# Mutating an antibody Fv against a Ruminococcus pre-peptidase C-terminal domain-containing protein

Target, possibly a single domain of the protein: METKADETINGSIGFVNDKKEYDQYDWYMFNINERKHIIINTNSPEPFQYEIRLIGTDGEQTLSYTTCRGEIETIEYDLEPGRYYIRIYSSNYGEYEFSYNLNYDFNDG

Starting heavy (HC) and light (LC) variable domains, each numbered sequentially: VH: QVQLQQSGPELVKPGVSVKISCKASGYDFDEYEIYWVKQRPGQGLEWIGWINPRQGKAKYNEKFKGKATLTADTSSSTASMQLSSLTSEDSAVYFCARDEFFLMVYWGQGTSVTVSS VL: DIVLTQSPASLAVSLGQRATISCRASESLQVYKYGFLNWYQQKPGQPPKLLIYRASTLASGIPARFSGSGSRTDFTLTINPVEADDVATYYCQQALKWPTTFGSGTKLEIK

Backbone model:
Amino acid sequence: METKADETINGSIGFVNDKKEYDQYDWYMFNINERKHIIINTNSPEPFQYEIRLIGTDGEQTLSYTTCRGEIETIEYDLEPGRYYIRIYSSNYGEYEFSYNLNYDFNDG
Amino acid sequence: QVQLQQSGPELVKPGVSVKISCKASGYDFDEYEIYWVKQRPGQGLEWIGWINPRQGKAKYNEKFKGKATLTADTSSSTASMQLSSLTSEDSAVYFCARDEFFLMVYWGQGTSVTVSS
Amino acid sequence: DIVLTQSPASLAVSLGQRATISCRASESLQVYKYGFLNWYQQKPGQPPKLLIYRASTLASGIPARFSGSGSRTDFTLTINPVEADDVATYYCQQALKWPTTFGSGTKLEIK
Repeated sequence: METKADETINGSIGFVNDKKEYDQYDWYMFNINERKHIIINTNSPEPFQYEIRLIGTDGEQTLSYTTCRGEIETIEYDLEPGRYYIRIYSSNYGEYEFSYNLNYDFNDG
Repeated sequence: QVQLQQSGPELVKPGVSVKISCKASGYDFDEYEIYWVKQRPGQGLEWIGWINPRQGKAKYNEKFKGKATLTADTSSSTASMQLSSLTSEDSAVYFCARDEFFLMVYWGQGTSVTVSS
Repeated sequence: DIVLTQSPASLAVSLGQRATISCRASESLQVYKYGFLNWYQQKPGQPPKLLIYRASTLASGIPARFSGSGSRTDFTLTINPVEADDVATYYCQQALKWPTTFGSGTKLEIK
């Protein structure tokens, strides 16, 4: 679940194996070593609703979130050095694999 | 425990603006988006838009761009909608609702706006 | 936008009988086994009250005489048996795509 900036990640929510077990969450993490302004973009090729959260260094605190509703959604935030997480979540799609795109990049904050 | 309390009825003249408030209690206000809905007498329900209180960002139904302005104040747990340049077409009951993936269990009681000629 | 067509616009039903309300969507609301259509009840002077979500799941605290069925584009709310407290307007809502949209409503009366 470690990721790199300026790369598009193709993820999915739903199945986790051939037994059709439900997966409501995808977690990604990244590290930064200096103060940065992050820009996170997400979209789905399908008009499905899902939540994206930027999560702080404790793995629990929500720094920002939005809900994707069939359009590109963006989170921007100023980060101090540390390890951070991105969480994708949907409660609606138990037995259907749901695909999305995720990328993030930095500029000087 | 979750409660959305809206401001009282408004009787206004055409051409002015009105601001409707929606005060949340019983939950962490900035963890949920707030939707706004218009209902004219004898008409159905129509989405106006939503606001993300953490980001302070709003999105609008295209029909209401330029008519409605959504804001949120996390320090007072209050979402607000301003309606500008009022006409008789804006006479309606307006609701706020807490969103959970387009599922609205918690609604405000509604605010009646009457635009008199 | 997804258009929802409700029928009938009004319905009069005797106490103890079955009421059936239809909602048709302009495009499929089906994702695998779930239809993303919700049903609300609204009485005068009150906000809408959630009855059914995902086509057939009963909301918390709602009596079992309310049920939902249907898939893809055709959905039905059934009230059986109808009681006096059920006099209200009923709305369907598609919960799949932005902007979320509502049907035009069905007014239920007791005859």

All structures and effects here are computed predictions about the binding interface, not measurements.

## HC D99F, HC F101L and LC L96S

HC D99 forms a salt bridge with target R69, HC F101 packs against target Q49, Y50 and Y89, and LC L96 grazes target P47. The predicted verdict on this variant is that it binds far worse than the starting design.

The model cannot place it reliably, so there are no new contacts to read. Losing a charge pair and an aromatic ring together could explain this.

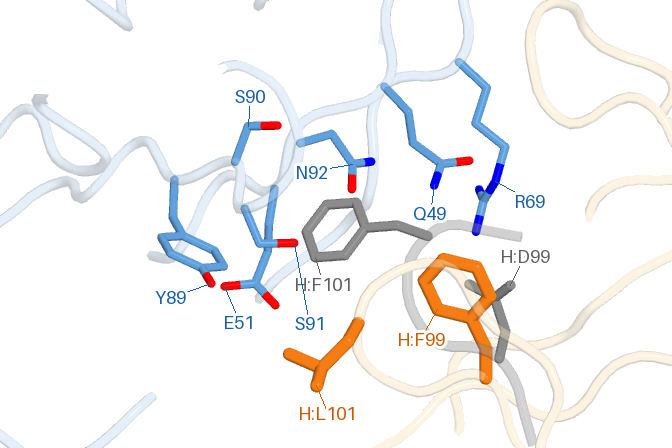
HC F101L and D99F, overlaid on the starting pose near target Q49, R69 and Y89, with old side chains gray, new ones orange and target residues blue. Throughout, dashed lines are the polar contacts of just the one model drawn; the text follows the consensus of the predictions, so the two can differ.

## HC E33D, LC F36W and LC L96G

HC E33 pairs with target R69, LC F36 rests on target N92 and Y93, and LC L96 brushes target P47. These mutations likely disfavor complex formation.

No dependable pose emerges. A shorter acid, a bulkier ring and a more flexible backbone could each disturb the fit.

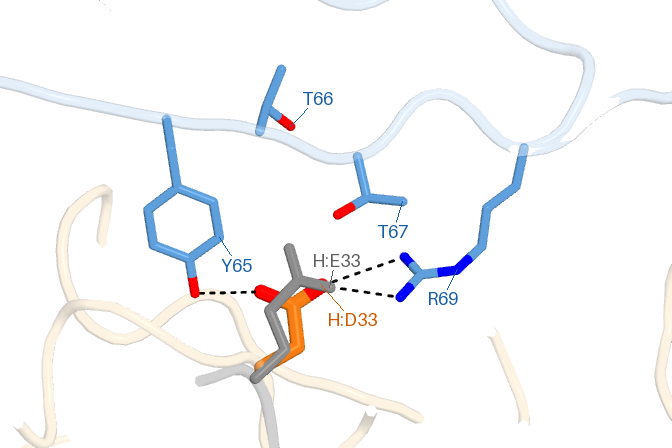
HC E33D near target Y65, T67 and R69.

## HC E31R, HC Y35L and LC Y32I

HC E31 makes a salt bridge with target R53, HC Y35 hydrogen-bonds to target R69, and LC Y32 lies against target Y96. Against the starting design, predicted binding is much weaker.

The docking is too uncertain to interpret. One suspect is the charge reversal at HC 31, which would put an arginine beside the target's own.

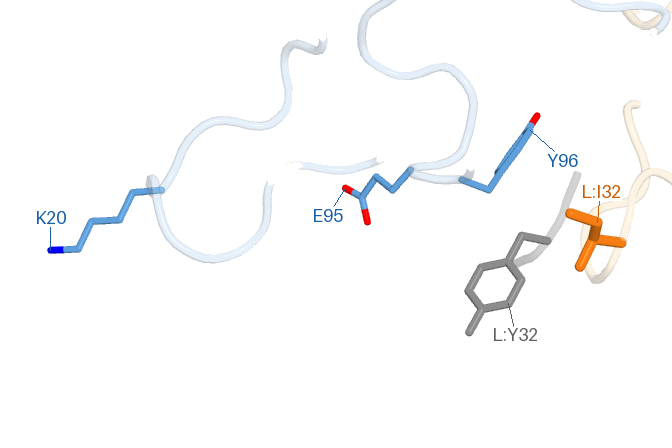
LC Y32I near target K20, E95 and Y96.

## HC D30T, HC F101Q and LC F36Y

HC D30 hydrogen-bonds through its backbone to target Y65. HC F101 sits against target Q49, Y50 and Y89, and LC F36 against target N92 and Y93. Here the model expects far worse binding.

Again no pose can be trusted. Both designs that replace HC F101 have fared badly, hinting that its ring matters, though neither changes it alone.

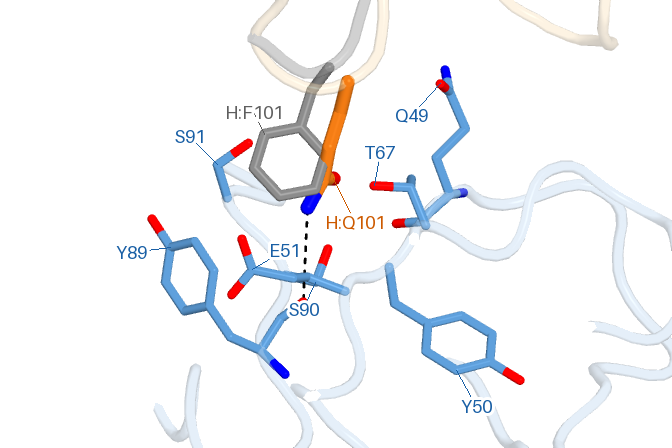
HC F101Q near target Q49, Y50 and Y89.

## HC R54L and LC W98E

HC R54, in CDR-H2, touches target T62 and Y65 and hydrogen-bonds to the T62 backbone. LC W98, in CDR-L3, packs against target R69. The pair likely favors complex formation, and this design becomes the current lead.

HC L54 gives up the hydrogen bond but lies along target T62, S64 and Y65, while LC E98 forms a salt bridge with target R69. Elsewhere, HC W50 leaves that arginine and LC K33 loses its salt bridge to target E95. Nonpolar packing along the target strand and an added acid at R69 are both plausible sources of the gain.

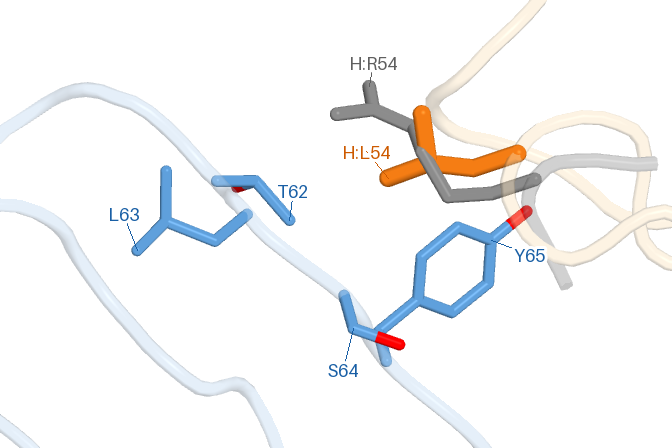
HC R54L beside target T62, L63, S64 and Y65.

## HC L54N, HC F101L and LC L96M

In the current lead, HC L54 covers target T62, S64 and Y65, and HC F101 contacts target Q49, Y50, T67 and N92. LC L96 packs on target P47, with a backbone hydrogen bond to target Q49. Compared with the lead, modelled binding is weaker.

HC N54 hydrogen-bonds to target S64 and the L63 backbone, HC L101 shifts toward target Y89, S91 and N92, and LC M96 only skims target P47 and Q49. The new hydrogen bonds apparently do not repay the lost packing.

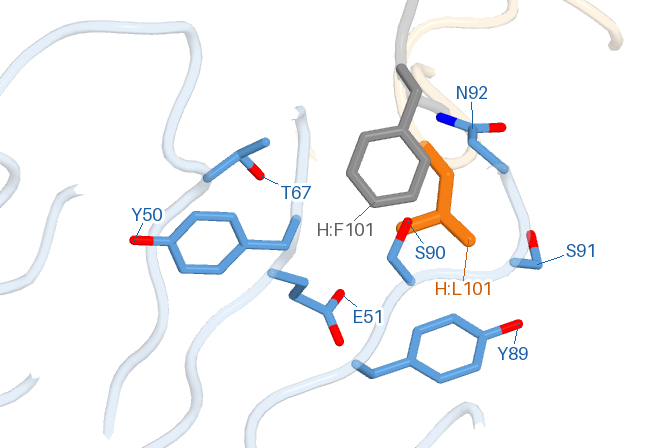
HC F101L among target Y50, T67, Y89, S91 and N92.

## HC E31D and LC K33G

HC E31 holds target R53 through a salt bridge and a backbone hydrogen bond, while LC K33 leans on target Y96. This variant is predicted to bind about as well as the current lead, which stays.

HC D31 keeps both interactions, and LC G33 hardly reaches target Y96. Either acid seems to serve at HC 31, and the lysine's packing appears dispensable.

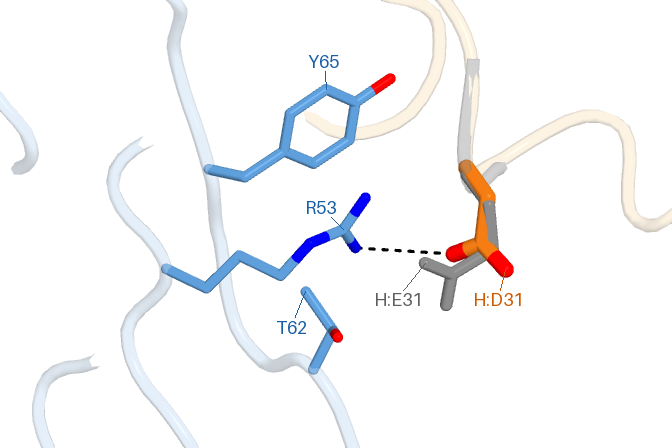
HC E31D near target R53, T62 and Y65.

## HC E31H, HC P53R and LC Y32A

HC E31 pairs with target R53, and HC P53 just touches target Y65. LC Y32 spreads across target F48, Y93, Y96 and E97, hydrogen-bonding to the E97 backbone. Together, these mutations likely disfavor complex formation.

HC H31 still touches target R53 but makes no salt bridge, HC R53 finds no stable partner, and LC A32 retains only target Y96. HC Q55 also loses its hydrogen bonds to target S64 and Y65, perhaps because removing the proline reshapes CDR-H2. Any of these losses could contribute.

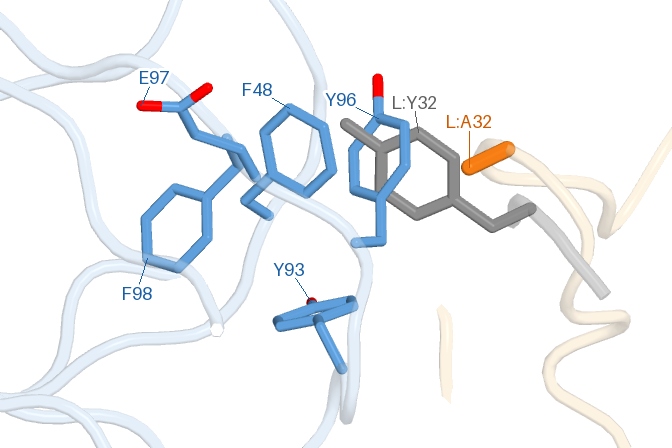
LC Y32A near target F48, Y93, Y96 and E97.

## HC Y32H, LC L96Y and LC T100E

HC Y32 makes a backbone hydrogen bond to target Y65, LC L96 contacts target P47 and Q49, and LC T100 has no lasting target contact. Relative to the current lead, predicted binding is stronger, so this design takes over.

HC H32 preserves the backbone bond, and LC Y96 stays on target P47. LC E100 now packs against target R69 and forms a salt bridge with it, while HC D99 loses its own and HC E33 gains hydrogen bonds to target T67. Having CDR-L3 supply the acids around R69 may suit this site, although no design tests T100E alone.

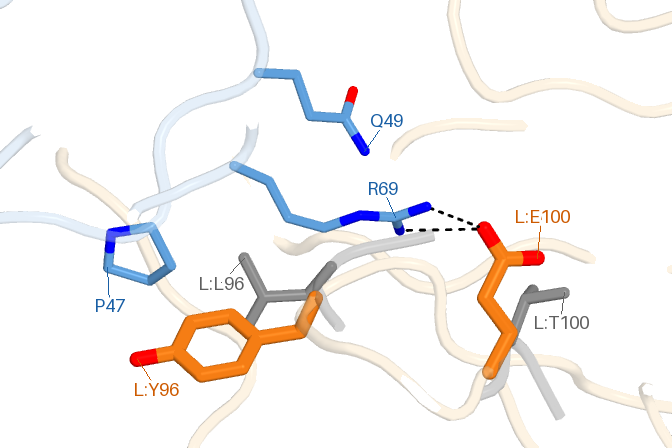
LC L96Y and T100E near target P47, Q49 and R69.

## HC H32L, HC F102L and LC F36V

HC H32 bonds through its backbone to target Y65. HC F102 nestles against target Q49, Y50, T67, C68 and R69, and LC F36 touches target Q49. The prediction for this variant is that it binds far worse than the current lead.

It has no credible pose. All three mutations replace rings with aliphatic side chains, and HC F102, with its broad footprint, may be the costliest to lose.

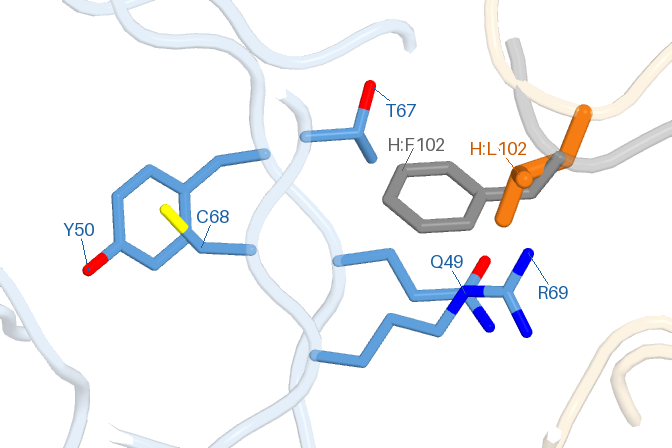
HC F102L near target Q49, Y50, T67, C68 and R69.

## HC E31D, HC E33Q and LC Y32H

HC E31 pairs with target R53. HC E33 packs on target Y65 and T67 and hydrogen-bonds to T67, while LC Y32 contacts target F48, Y96 and E97. This combination likely favors complex formation and becomes the current lead.

HC D31 keeps the salt bridge, and HC Q33 still packs on target Y65 and hydrogen-bonds to target T67. LC H32 remains on target Y96 and gains a hydrogen bond to target E46. Since HC E33 no longer paired with target R69, a neutral amide of the same length may avoid burying an unpartnered charge. The three contributions cannot be separated here.

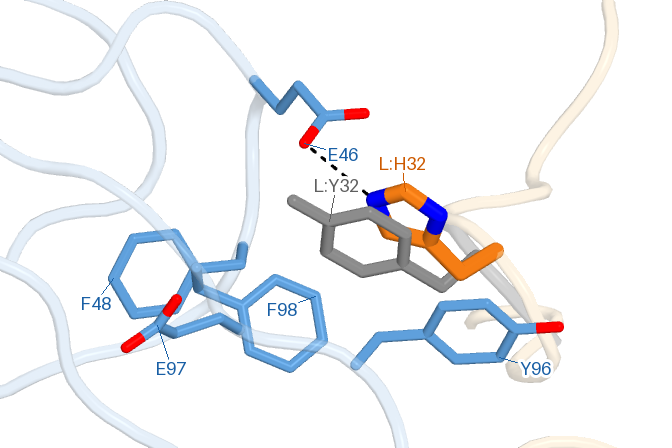
LC Y32H near target E46, F48, Y96 and F98.

## HC F101D, LC A95D and LC K97R

HC F101 lies across target Q49, Y50, Y89, S90 and S91. The LC A95 backbone hydrogen-bonds to target Q49 and R69, and LC K97 grazes target R69. Set against the current lead, computed binding is weaker.

HC D101 hydrogen-bonds to target Y89 and S91 but leaves Q49 and Y50. LC D95 keeps only the backbone bond to target R69, and LC R97 remains peripheral. HC F102 also slips off target C68 and R69. A small charged group is probably a poor substitute for a ring on this tyrosine-rich surface.

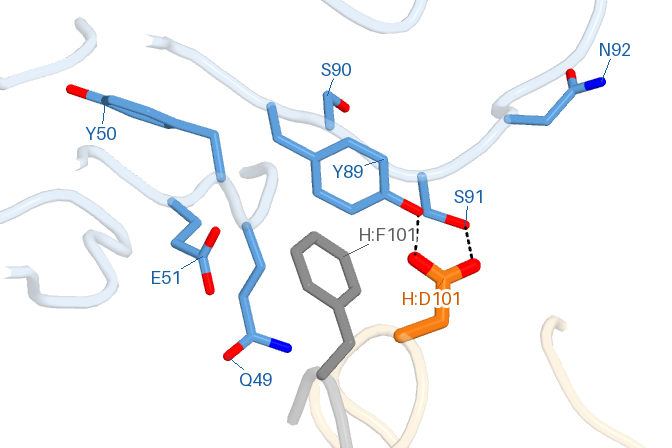
HC F101D among target Q49, Y50, Y89 and S91.

## HC D30T, LC H32Y and LC F36L

HC D30 makes a backbone hydrogen bond to target Y65. LC H32 hydrogen-bonds to target E46 and touches target Y96, and LC F36 packs on target Q49. The model expects about the same binding, so the current lead stays.

HC T30 keeps the backbone bond, which needs no particular side chain. LC Y32 moves onto target F98, and LC L36 still reaches target Q49. The new packing may offset the lost hydrogen bond.

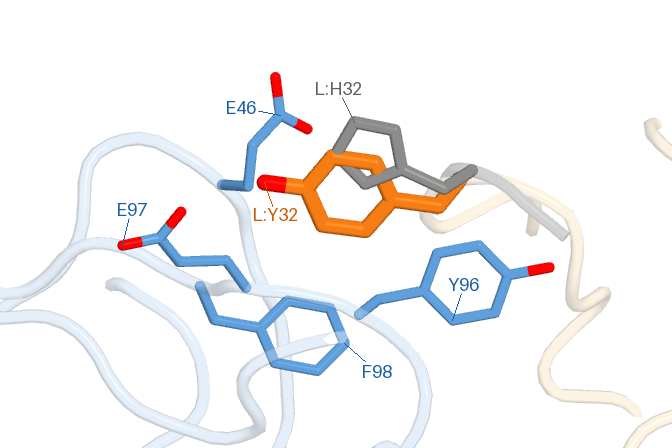
LC H32Y near target E46, Y96 and F98.

## HC F102Y, LC F36Y and LC E98Y

HC F102 contacts target Q49, Y50 and T67 through R69. LC F36 touches target Q49, and LC E98 forms a salt bridge with target R69. These mutations likely disfavor complex formation.

HC Y102 adds hydrogen bonds to the target Y50 and C68 backbones, and LC Y36 adds others to target Q49 and N92. LC Y98, however, merely packs on target R69. The lost salt bridge may outweigh those additions, consistent with the earlier gain when glutamate replaced tryptophan here. Burying new hydroxyls also carries a desolvation cost.

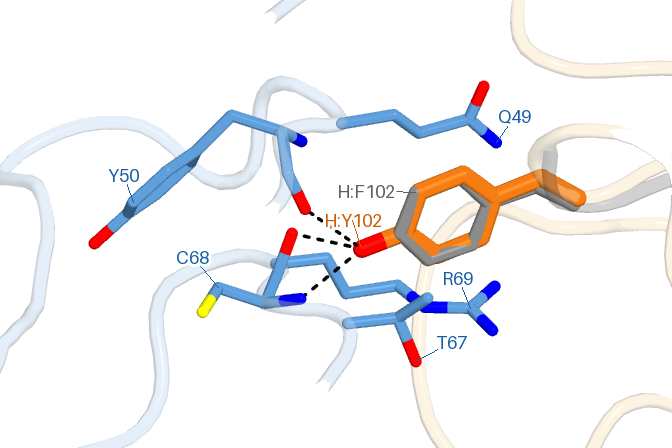
HC F102Y among target Q49, Y50, T67, C68 and R69.

## LC H32Y and LC F36L

LC H32 contacts target E46 and Y96, hydrogen-bonding to E46, and LC F36 rests on target Q49. Versus the current lead, predicted binding is equivalent, and the lead stays.

LC Y32 loses the hydrogen bond but packs on target E46, Y96 and F98, while LC L36 holds on to target Q49. Either ring therefore seems acceptable at LC 32. The same pair with HC D30T also matched the lead, suggesting that D30T has little effect.

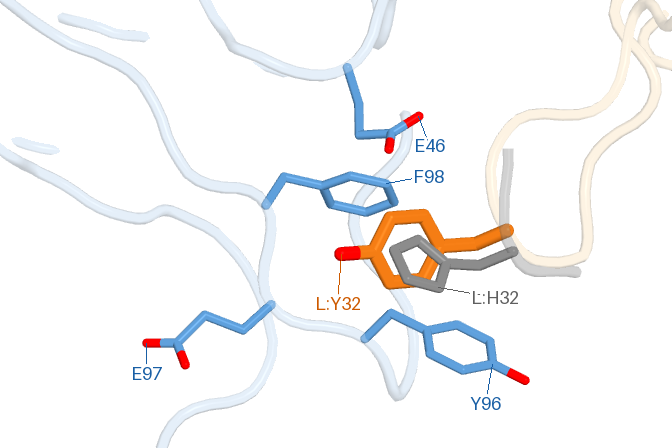
LC H32Y beside target E46, Y96 and F98.

## The best design and what the target wants

The best design carries HC E31D, Y32H, E33Q and R54L with LC Y32H, L96Y, W98E and T100E. It is predicted to bind far better than the starting design, with moderate confidence in the modelled interface.

Final sequences: VH: QVQLQQSGPELVKPGVSVKISCKASGYDFDDHQIYWVKQRPGQGLEWIGWINPLQGKAKYNEKFKGKATLTADTSSSTASMQLSSLTSEDSAVYFCARDEFFLMVYWGQGTSVTVSS VL: DIVLTQSPASLAVSLGQRATISCRASESLQVHKYGFLNWYQQKPGQPPKLLIYRASTLASGIPARFSGSGSRTDFTLTINPVEADDVATYYCQQAYKEPETFGSGTKLEIK

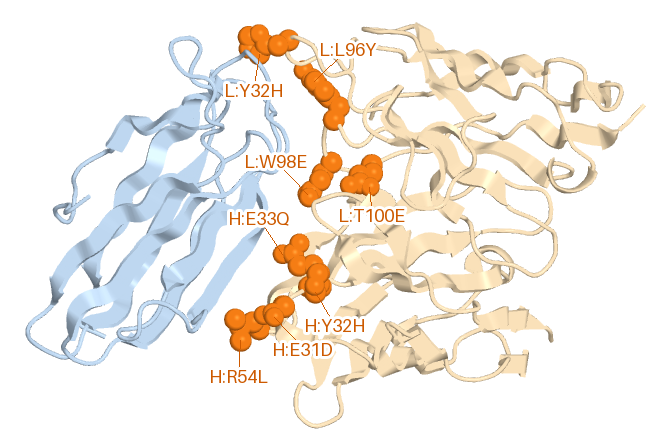
The final complex, with the target pale blue, the binder pale orange and side chains that differ from the start shown as orange spheres.

The predictions favor acids facing the target's arginines: glutamates at LC 98 and 100 for R69, and either aspartate or glutamate at HC 31 for R53. They also favor phenylalanines at HC 101 and 102, covering target Q49, Y50, Y89 and T67 through R69. Every design replacing either ring fares worse, though always with other mutations present.

Along target T62 through T67, the preferred arrangement is leucine at HC 54 and glutamine at HC 33, supported by hydrogen bonds from HC N52, HC Q55 and the CDR-H1 backbone. On the light chain, histidine or tyrosine at LC 32 suits target E46 and Y96, while LC 36 appears to accept phenylalanine or leucine.

The predictions argue against removing or reversing the acid at HC 31, putting an aromatic at LC 98, shrinking LC 32 to an aliphatic residue, or giving up broad packing or a salt bridge for extra hydrogen bonds.